Student: What surface does this nanobody cover?

Tutor: It lies across a sheet of strands and the adjoining loops of a DUF4783 domain-containing protein from Bacteroidota, where aromatic and aliphatic side chains sit among charged ones. All structures and binding effects here are computed predictions, not laboratory measurements.

Student: Here is the target: MPAVLIAFSSLTGNAQEQPRIPGGISIAIKAGNSAELAKYLNSTVELLLLDKEDFYKKNVAETILRDFFNEYRTKDFTIRHQGAKNDAQYAIGNLKTEKGDFRVYFLLKKINNELLIHQIRIEPDNGR

And the starting nanobody: QVQLQESGGGLVQAGGSLRLSCAASGFISRAIELGWYRQAPGKEREFVAAIVFGEFEIYADSVKGRFTISRDNAKNTVYLQMNSLKPEDTAVYYCAAHLYARGRDTDYWGQGTQVTVSS

Predicted structure:
Amino acid sequence: MPAVLIAFSSLTGNAQEQPRIPGGISIAIKAGNSAELAKYLNSTVELLLLDKEDFYKKNVAETILRDFFNEYRTKDFTIRHQGAKNDAQYAIGNLKTEKGDFRVYFLLKKINNELLIHQIRIEPDNGR
Amino acid sequence: QVQLQESGGGLVQAGGSLRLSCAASGFISRAIELGWYRQAPGKEREFVAAIVFGEFEIYADSVKGRFTISRDNAKNTVYLQMNSLKPEDTAVYYCAAHLYARGRDTDYWGQGTQVTVSS
């Protein structure tokens, strides 16, 4: 039993310097996988996607995202900024598709120990 | 409509400090991104700092630890505190707001304020 290794691992405490959103979100977007992304959605999510702009139940938001990924086939996705403050986390990423590039914003909230997406915004990347 | 007005630019020696202000007319409390960009002569405009979702402060790597963004909602104003200034910080600084409007994305830009850092 290497108790020394376990004790040193639990004592370091320095892993929390830069909070990150769940990695599965980035993986799902890179794959254009709306069903996988939907696992991270709150039951009602604000989705701002091109000309669609409302609160949607998770299953409707998944359908809208699926239609988007089908039309705008993903080439790459990169997180540019991310962080946390209080019970919220955010990320901003760049999504490259066969039909153009997009800036993607995520807002996540931790409610009842669940960290879920409460807002997604996808908009054309205008060089900001 | 939103109008943005920058102030606080000027000439400062390297290592010095300046505080930029951006006063807004109109509703910026709902801005998705509110912050600062800069453009040096002959270069592309680049991101400096922003408040995202009204809450998260983000910074370009080149200014982290030296610049601090903040806002005063009562005055409808966003600030950029610039410390430990370097000659490479010389640029026109623009206040920018990206507002969410139903059915429309809208970017607003100020006219810019010159910051010159002498060695």
């Amino acid at each position: 039993m290497p108790a020394v290794l376990i004790a040193f691992s639990s004592l370091t405490g320095n892993a929390q310097e830069q909070p990150r959103i769940p990695g599965g979100i980035s993986i799902a977007i890179k794959a254009g996988n709306s069903a996988e992304l939907a696992k991270y959605l709150n039951s009602t999510v604000e989705l701002l996607l091109l000309d669609k702009e409302d609160f949607y139940k998770k299953n409707v938001a998944e359908t809208i995202l699926r239609d988007f990924f089908n039309e705008y086939r993903t080439k790459d996705f990169t997180i540019r900024h991310q962080g946390a403050k209080n019970d919220a986390q955010y990320a901003i990423g760049n999504l490259k598709t066969e039909k153009g590039d997009f800036r993607v914003y995520f807002l996540l909230k931790k409610i009842n120990n669940e960290l879920l997406i409460h807002q997604i915004r996808i908009e054309p990347d205008n060089g900001r | 409509q939103v109008q943005l007005q920058e102030s606080g630019g000027g000439l400062v020696q390297a290592g010095g400090s300046l505080r930029l202000s951006c006063a807004a007319s109109g509703f910026i409390s709902r801005a998705i991104e509110l912050g600062w960009y800069r453009q040096a002569p002959g270069k592309e405009r680049e991101f400096v700092a922003a408040i995202v979702f009204g809450e998260f402060e983000i910074y370009a790597d080149s200014v982290k630890g030296r610049f601090t963004i903040s806002r005063d909602n009562a005055k409808n104003t966003v600030y950029l505190q610039m410390n430990s200034l370097k000659p490479e910080d010389t640029a026109v600084y623009y206040c920018a707001a990206h507002l969410y409007a139903r059915g429309r994305d809208t970017d607003y830009w100020g006219q810019g304020t010159q910051v010159t850092v002498s060695s």

Numbering runs sequentially along each chain, with no antibody scheme. What does mutating binder His98 to Arg do?

Tutor: His98, in CDR3, hydrogen-bonds to target Glu123 and rests against it and Arg128. Predicted affinity rises, making this mutant the running best. Arg98 forms a salt bridge with Glu123, which probably outweighs its closeness to the target's positive Arg103 and Arg128 and the loss of binder Asp107's bridge to Arg128.

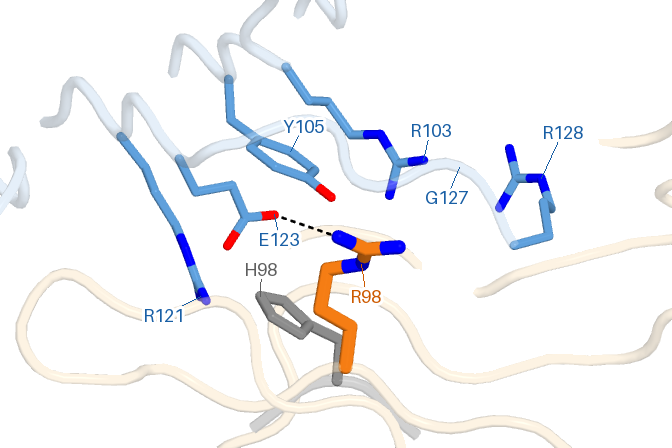
His98 to Arg, with the old side chain gray, the new one orange, and target residues including Arg103, Glu123 and Arg128 blue. Only one of the repeated predictions is pictured each time, with dashes for its possible hydrogen bonds; some don't hold up in repeat predictions, and the text doesn't count them.

Student: And Ala101 to Lys?

Tutor: This CDR3 alanine only grazes target Glu53 and Arg121. Predicted affinity holds about level, so alanine stays. Lysine finds no lasting partner, which may explain this, although binder Tyr100 gains hydrogen bonds to the target backbone.

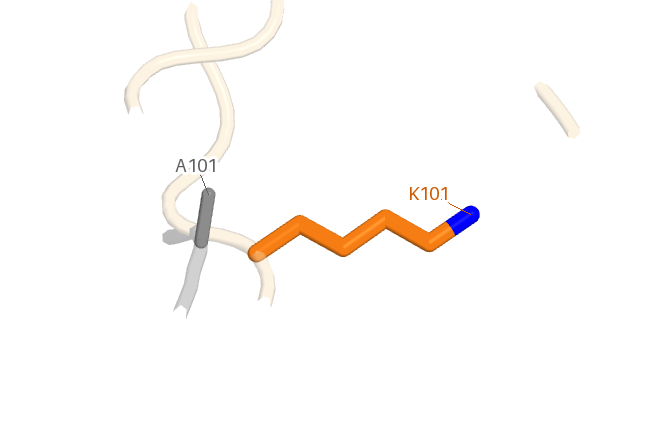
Ala101 to Lys, with the old binder laid onto the new pose and no target residue near enough to draw.

Student: What about Phe53 to Val with Arg98 to Tyr?

Tutor: Phe53, in CDR2, nestles against target Tyr90, Tyr105, Phe106, Leu107 and Gln119, while Arg98 pairs with Glu123. Predicted affinity falls sharply, and both mutations are dropped. No reliable pose emerges. Losing either the large ring or the charge could be responsible.

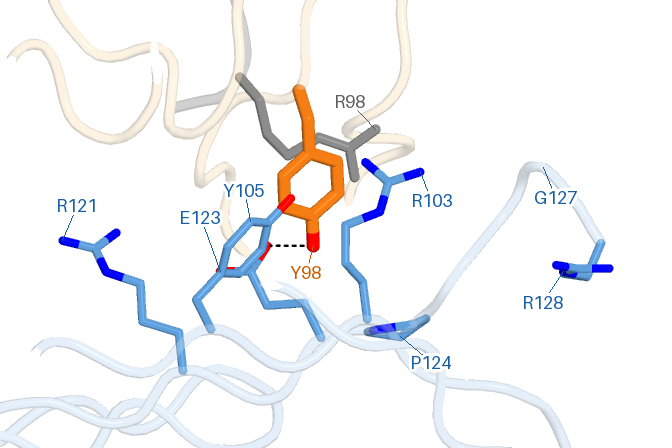
Arg98 to Tyr, with target residues including Arg103, Glu123 and Arg128.

Student: And Ile32 to Leu with Phe53 to Tyr?

Tutor: Ile32, in CDR1, leans on target Tyr105 and Arg121, beside Phe53's largely hydrophobic patch. There is a steep fall in predicted affinity, so the running best stands. The mutant cannot be placed with confidence. Perhaps the added hydroxyl or the altered branching fits poorly, conservative though both look.

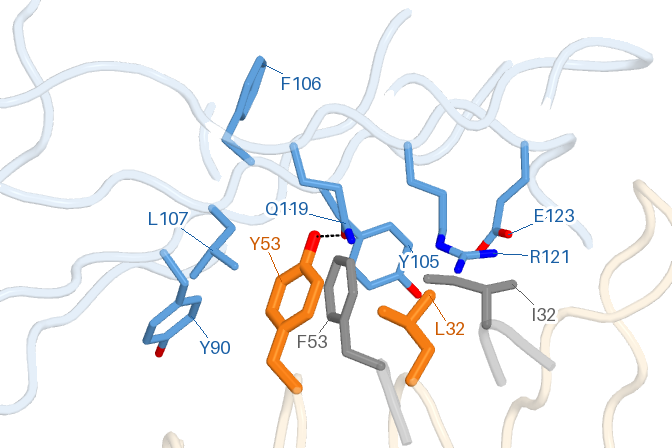
Phe53 to Tyr and Ile32 to Leu, with target Tyr90, Tyr105, Leu107 and Arg121.

Student: How about Ile32 to Pro with Asp105 to Ser?

Tutor: Ile32 touches target Tyr105 and Arg121, and CDR3's Asp105 sits near the similarly negative target Glu123. Predicted affinity rises, and both mutations carry forward. Proline keeps isoleucine's partners, while serine brushes target Pro124 and Asn126. The pose shifts: binder Arg30 gains a backbone hydrogen bond to Arg121, binder Tyr100 trades target Leu48 for Leu50 and Glu123, and Arg98 loses its bridge. Less repulsion or a stiffer loop might explain the gain.

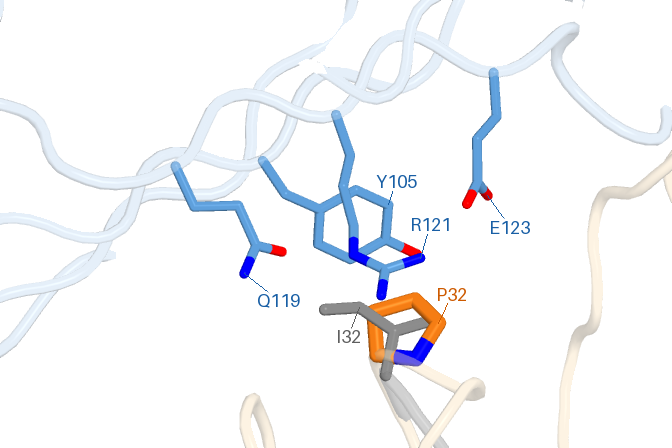
Ile32 to Pro, with target Tyr105, Gln119, Arg121 and Glu123.

Student: What of Arg98 to Tyr with Ser105 to Asp?

Tutor: Arg98 now lies near target Arg103, and Ser105 skims target Pro124 and Asn126. Predicted affinity falls a long way, and neither is kept. With no trustworthy pose, contacts cannot explain it, though both mutants carrying Tyr98 fare badly.

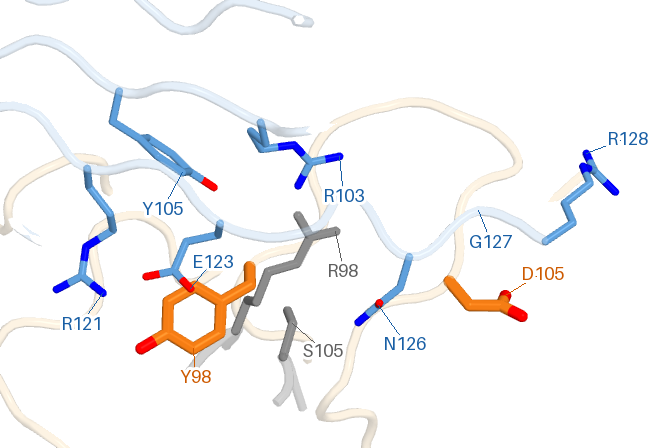
Arg98 to Tyr and Ser105 to Asp, with target Arg103, Glu123, Asn126 and Arg128.

Student: And Arg102 to Gln?

Tutor: This CDR3 arginine has no stable target contact in the running best. Predicted affinity is essentially unchanged, and arginine remains. Glutamine finds no partner either, suggesting this side chain contributes little.

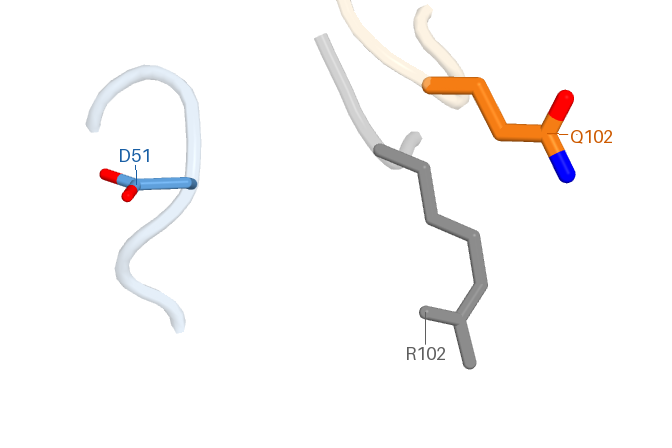
Arg102 to Gln, with target Asp51.

Student: What does Thr106 to Val do?

Tutor: Thr106, also in CDR3, makes no persistent contact with the target. Predicted affinity falls, so threonine stays. Valine makes none either, and binder Asp107 regains its bridge to target Arg128, so the contacts leave the loss unexplained. The hydroxyl may help shape the loop.

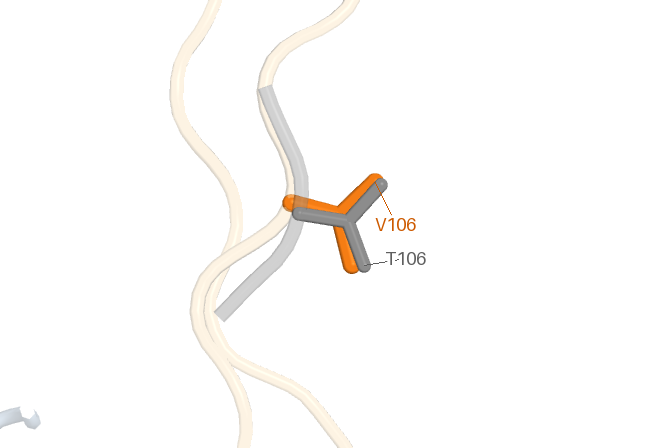
Thr106 to Val, with no target residue near enough to draw.

Student: And Pro32 to Ser with Ile58 to Val?

Tutor: Pro32 rests on target Tyr105 and Arg121, and CDR2's Ile58 on target His81 and Tyr90. The fall in predicted affinity is large, and the mutant is set aside. Serine keeps Tyr105, loses Arg121 and hydrogen-bonds to Glu123, while binder Gly103 gains a backbone bond to target Leu50. Valine retains both partners but may fill the space less well. Either mutation could be at fault.

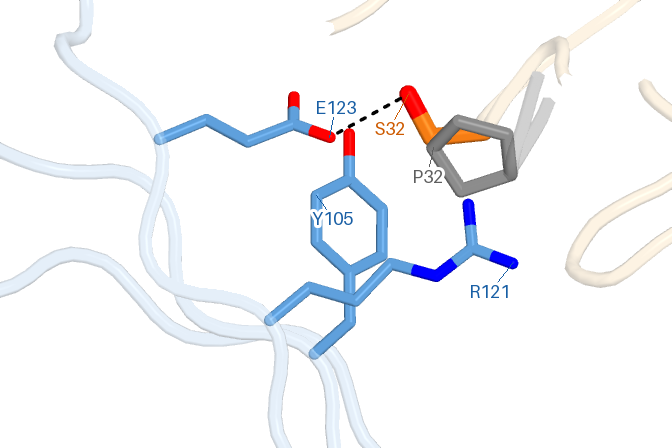
Pro32 to Ser, with target Tyr105, Arg121 and Glu123.

Student: How about Arg98 to Ser?

Tutor: Arg98 sits close to a like charge, target Arg103. Predicted affinity falls, and arginine is retained. Serine hardly reaches target Glu123 and Arg128. Elsewhere, binder Glu33 gains a bridge to Arg128, but binder Glu57 loses its bridge to target Lys85. Arginine's reach seems worth some repulsion.

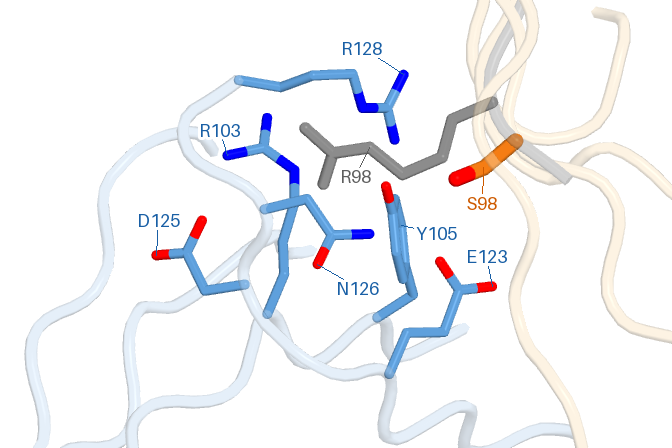
Arg98 to Ser, with target Arg103, Glu123, Asp125 and Arg128.

Student: And Arg30 to Val with Arg102 to Lys?

Tutor: Arg30, in CDR1, has a salt bridge to target Glu53 and a backbone hydrogen bond to Arg121; Arg102 has no steady partner. Predicted affinity falls heavily, leaving the running best in place. In a shifted pose, valine makes neither contact, while Lys102 gains a backbone hydrogen bond to Glu53. The lost charge pair is a plausible cause, though it is not isolated.

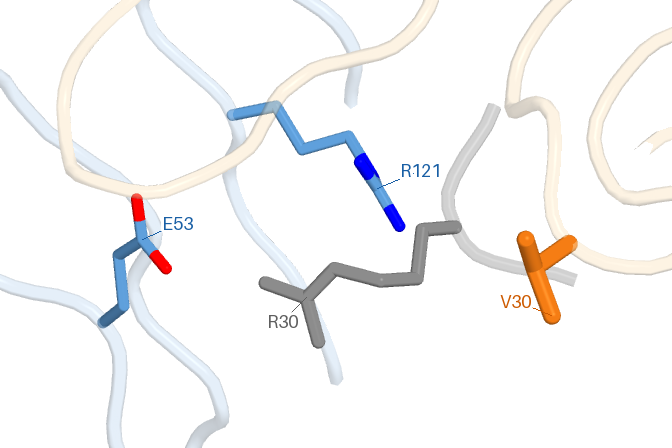
Arg30 to Val, with target Glu53 and Arg121.

Student: What about Pro32 to Ser with Val52 to Ile?

Tutor: Pro32 contacts target Tyr105 and Arg121, and CDR2's Val52 contacts target Ile92. Predicted affinity rises greatly, and this becomes the running best. Serine keeps proline's partners and hydrogen-bonds to Arg121 and Glu123, while isoleucine spans target Tyr90, Ile92 and Tyr105. The pose shifts, letting framework Tyr37 bond to target Arg103 and framework Phe47 meet His81 and Ile92. Fuller hydrophobic packing may work together with the new bonds. Ser32 also appears in a much poorer mutant, so its value probably depends on its company.

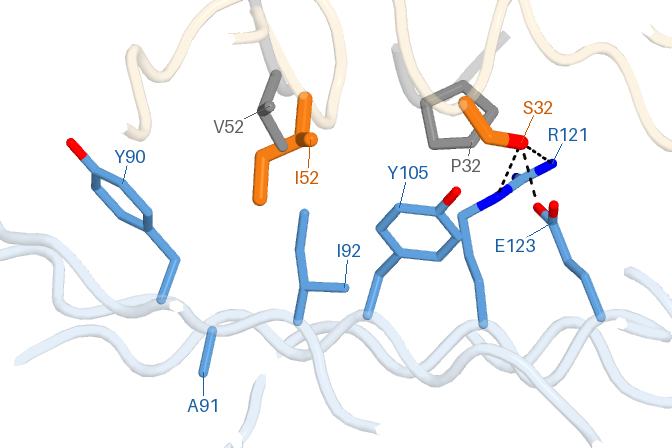
Pro32 to Ser and Val52 to Ile, with target Tyr90, Ile92, Tyr105, Arg121 and Glu123.

Student: And Arg98 to His?

Tutor: In this pose Arg98 lies against target Arg103 and Arg128 and forms a salt bridge with Asp125. Predicted affinity falls steeply, so arginine stays. Histidine hydrogen-bonds to Glu123 and touches Arg128 but lacks the bridge. A long cation apparently suits this stretch of mixed charges.

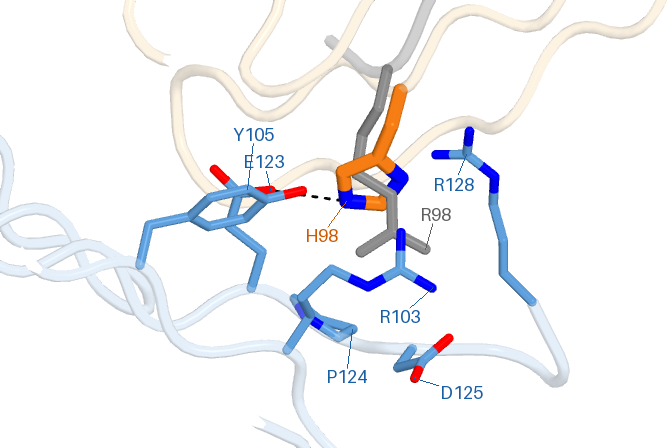
Arg98 to His, with target Arg103, Glu123, Asp125 and Arg128.

Student: What of Phe53 to Leu with Arg98 to Lys?

Tutor: Phe53 now touches target Tyr105, Phe106, Leu107, Gln119 and Arg121, while Arg98 bridges to Asp125. A large fall in predicted affinity rules this mutant out. Leucine loses Phe106 and Gln119, and lysine stays near Arg103 without the bridge. The pose moves, breaking framework contacts with target Arg103 and His81. Matching hydrophobicity and charge seems insufficient, though the two effects are entangled.

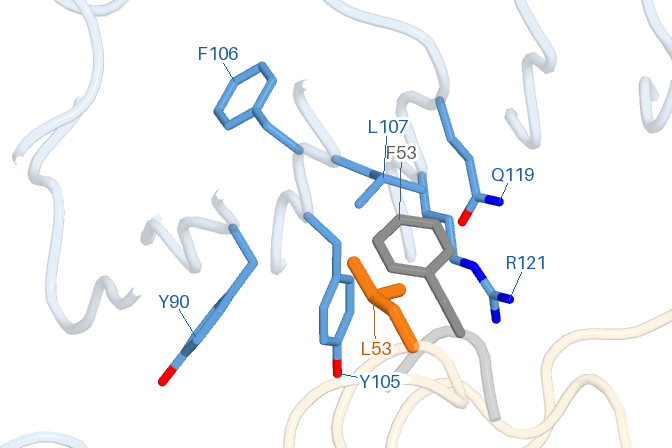
Phe53 to Leu, with target Tyr105, Phe106, Leu107 and Gln119.

Student: And Phe53 to Leu with Ser105 to Asp?

Tutor: Phe53 has those same partners, and Ser105 lightly touches target Pro124 and Asn126. Predicted affinity falls, and neither mutation is kept. Aspartate gains a salt bridge to target Arg128, but leucine again loses Phe106 and Gln119, and framework contacts rearrange as the pose shifts. The missing ring is a reasonable suspect, although Phe53 is never mutated alone.

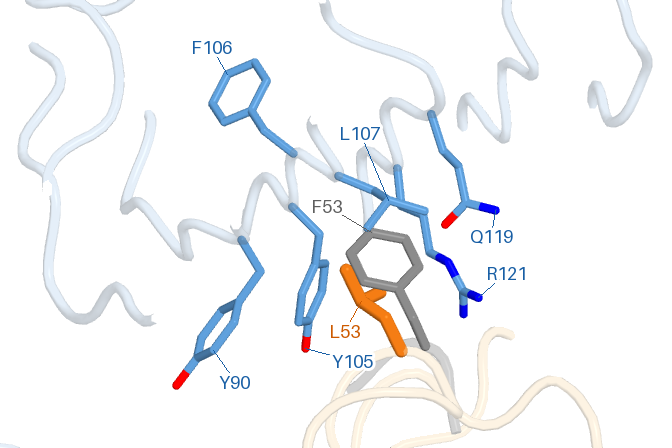
Phe53 to Leu, with target Tyr90, Tyr105, Leu107 and Arg121.

Student: Which design is best overall?

Tutor: The one carrying Ile32 to Ser, Val52 to Ile, His98 to Arg and Asp105 to Ser. Its predicted affinity is far above the start's, and its interface is modelled with confidence.

Its sequence is: QVQLQESGGGLVQAGGSLRLSCAASGFISRASELGWYRQAPGKEREFVAAIIFGEFEIYADSVKGRFTISRDNAKNTVYLQMNSLKPEDTAVYYCAARLYARGRSTDYWGQGTQVTVSS

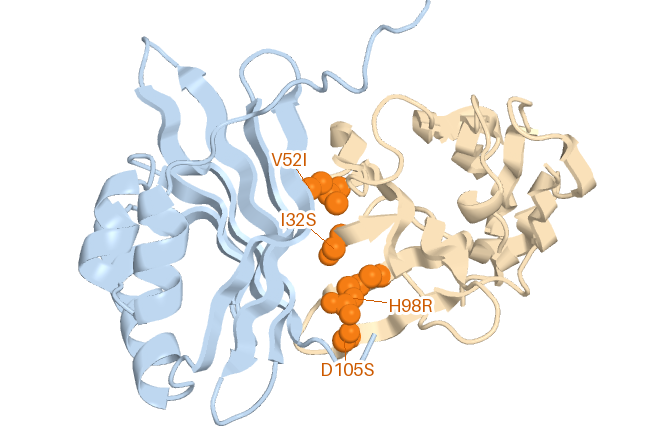
The final complex, target pale blue and binder pale orange, with side chains that differ from the start as orange spheres.

Student: So what does this target want from a binder?

Tutor: The predictions favor hydrophobic cover from CDR2: Ile52, Phe53, Phe56 and Ile58 over target Tyr90, Ile92, Tyr105 and Leu107, helped by framework Phe47. In CDR3, Tyr100 covers target Leu48 and Leu50.

Around that, they favor matched polar partners. Binder Ser32, in company with Ile52, bonds to target Arg121 and Glu123. The binder's acidic Glu33, Glu57 and Asp107 meet target Arg103, Lys85 and Arg128, respectively. The clearest single preference is arginine at binder position 98, reaching target Asp125.

They disfavor replacing Arg98, swapping binder Thr106 for valine and, on the evidence of paired mutations only, altering Phe53, shortening Ile58 or removing Arg30. The single mutations at binder positions 101 and 102, which make little contact, bring no predicted gain.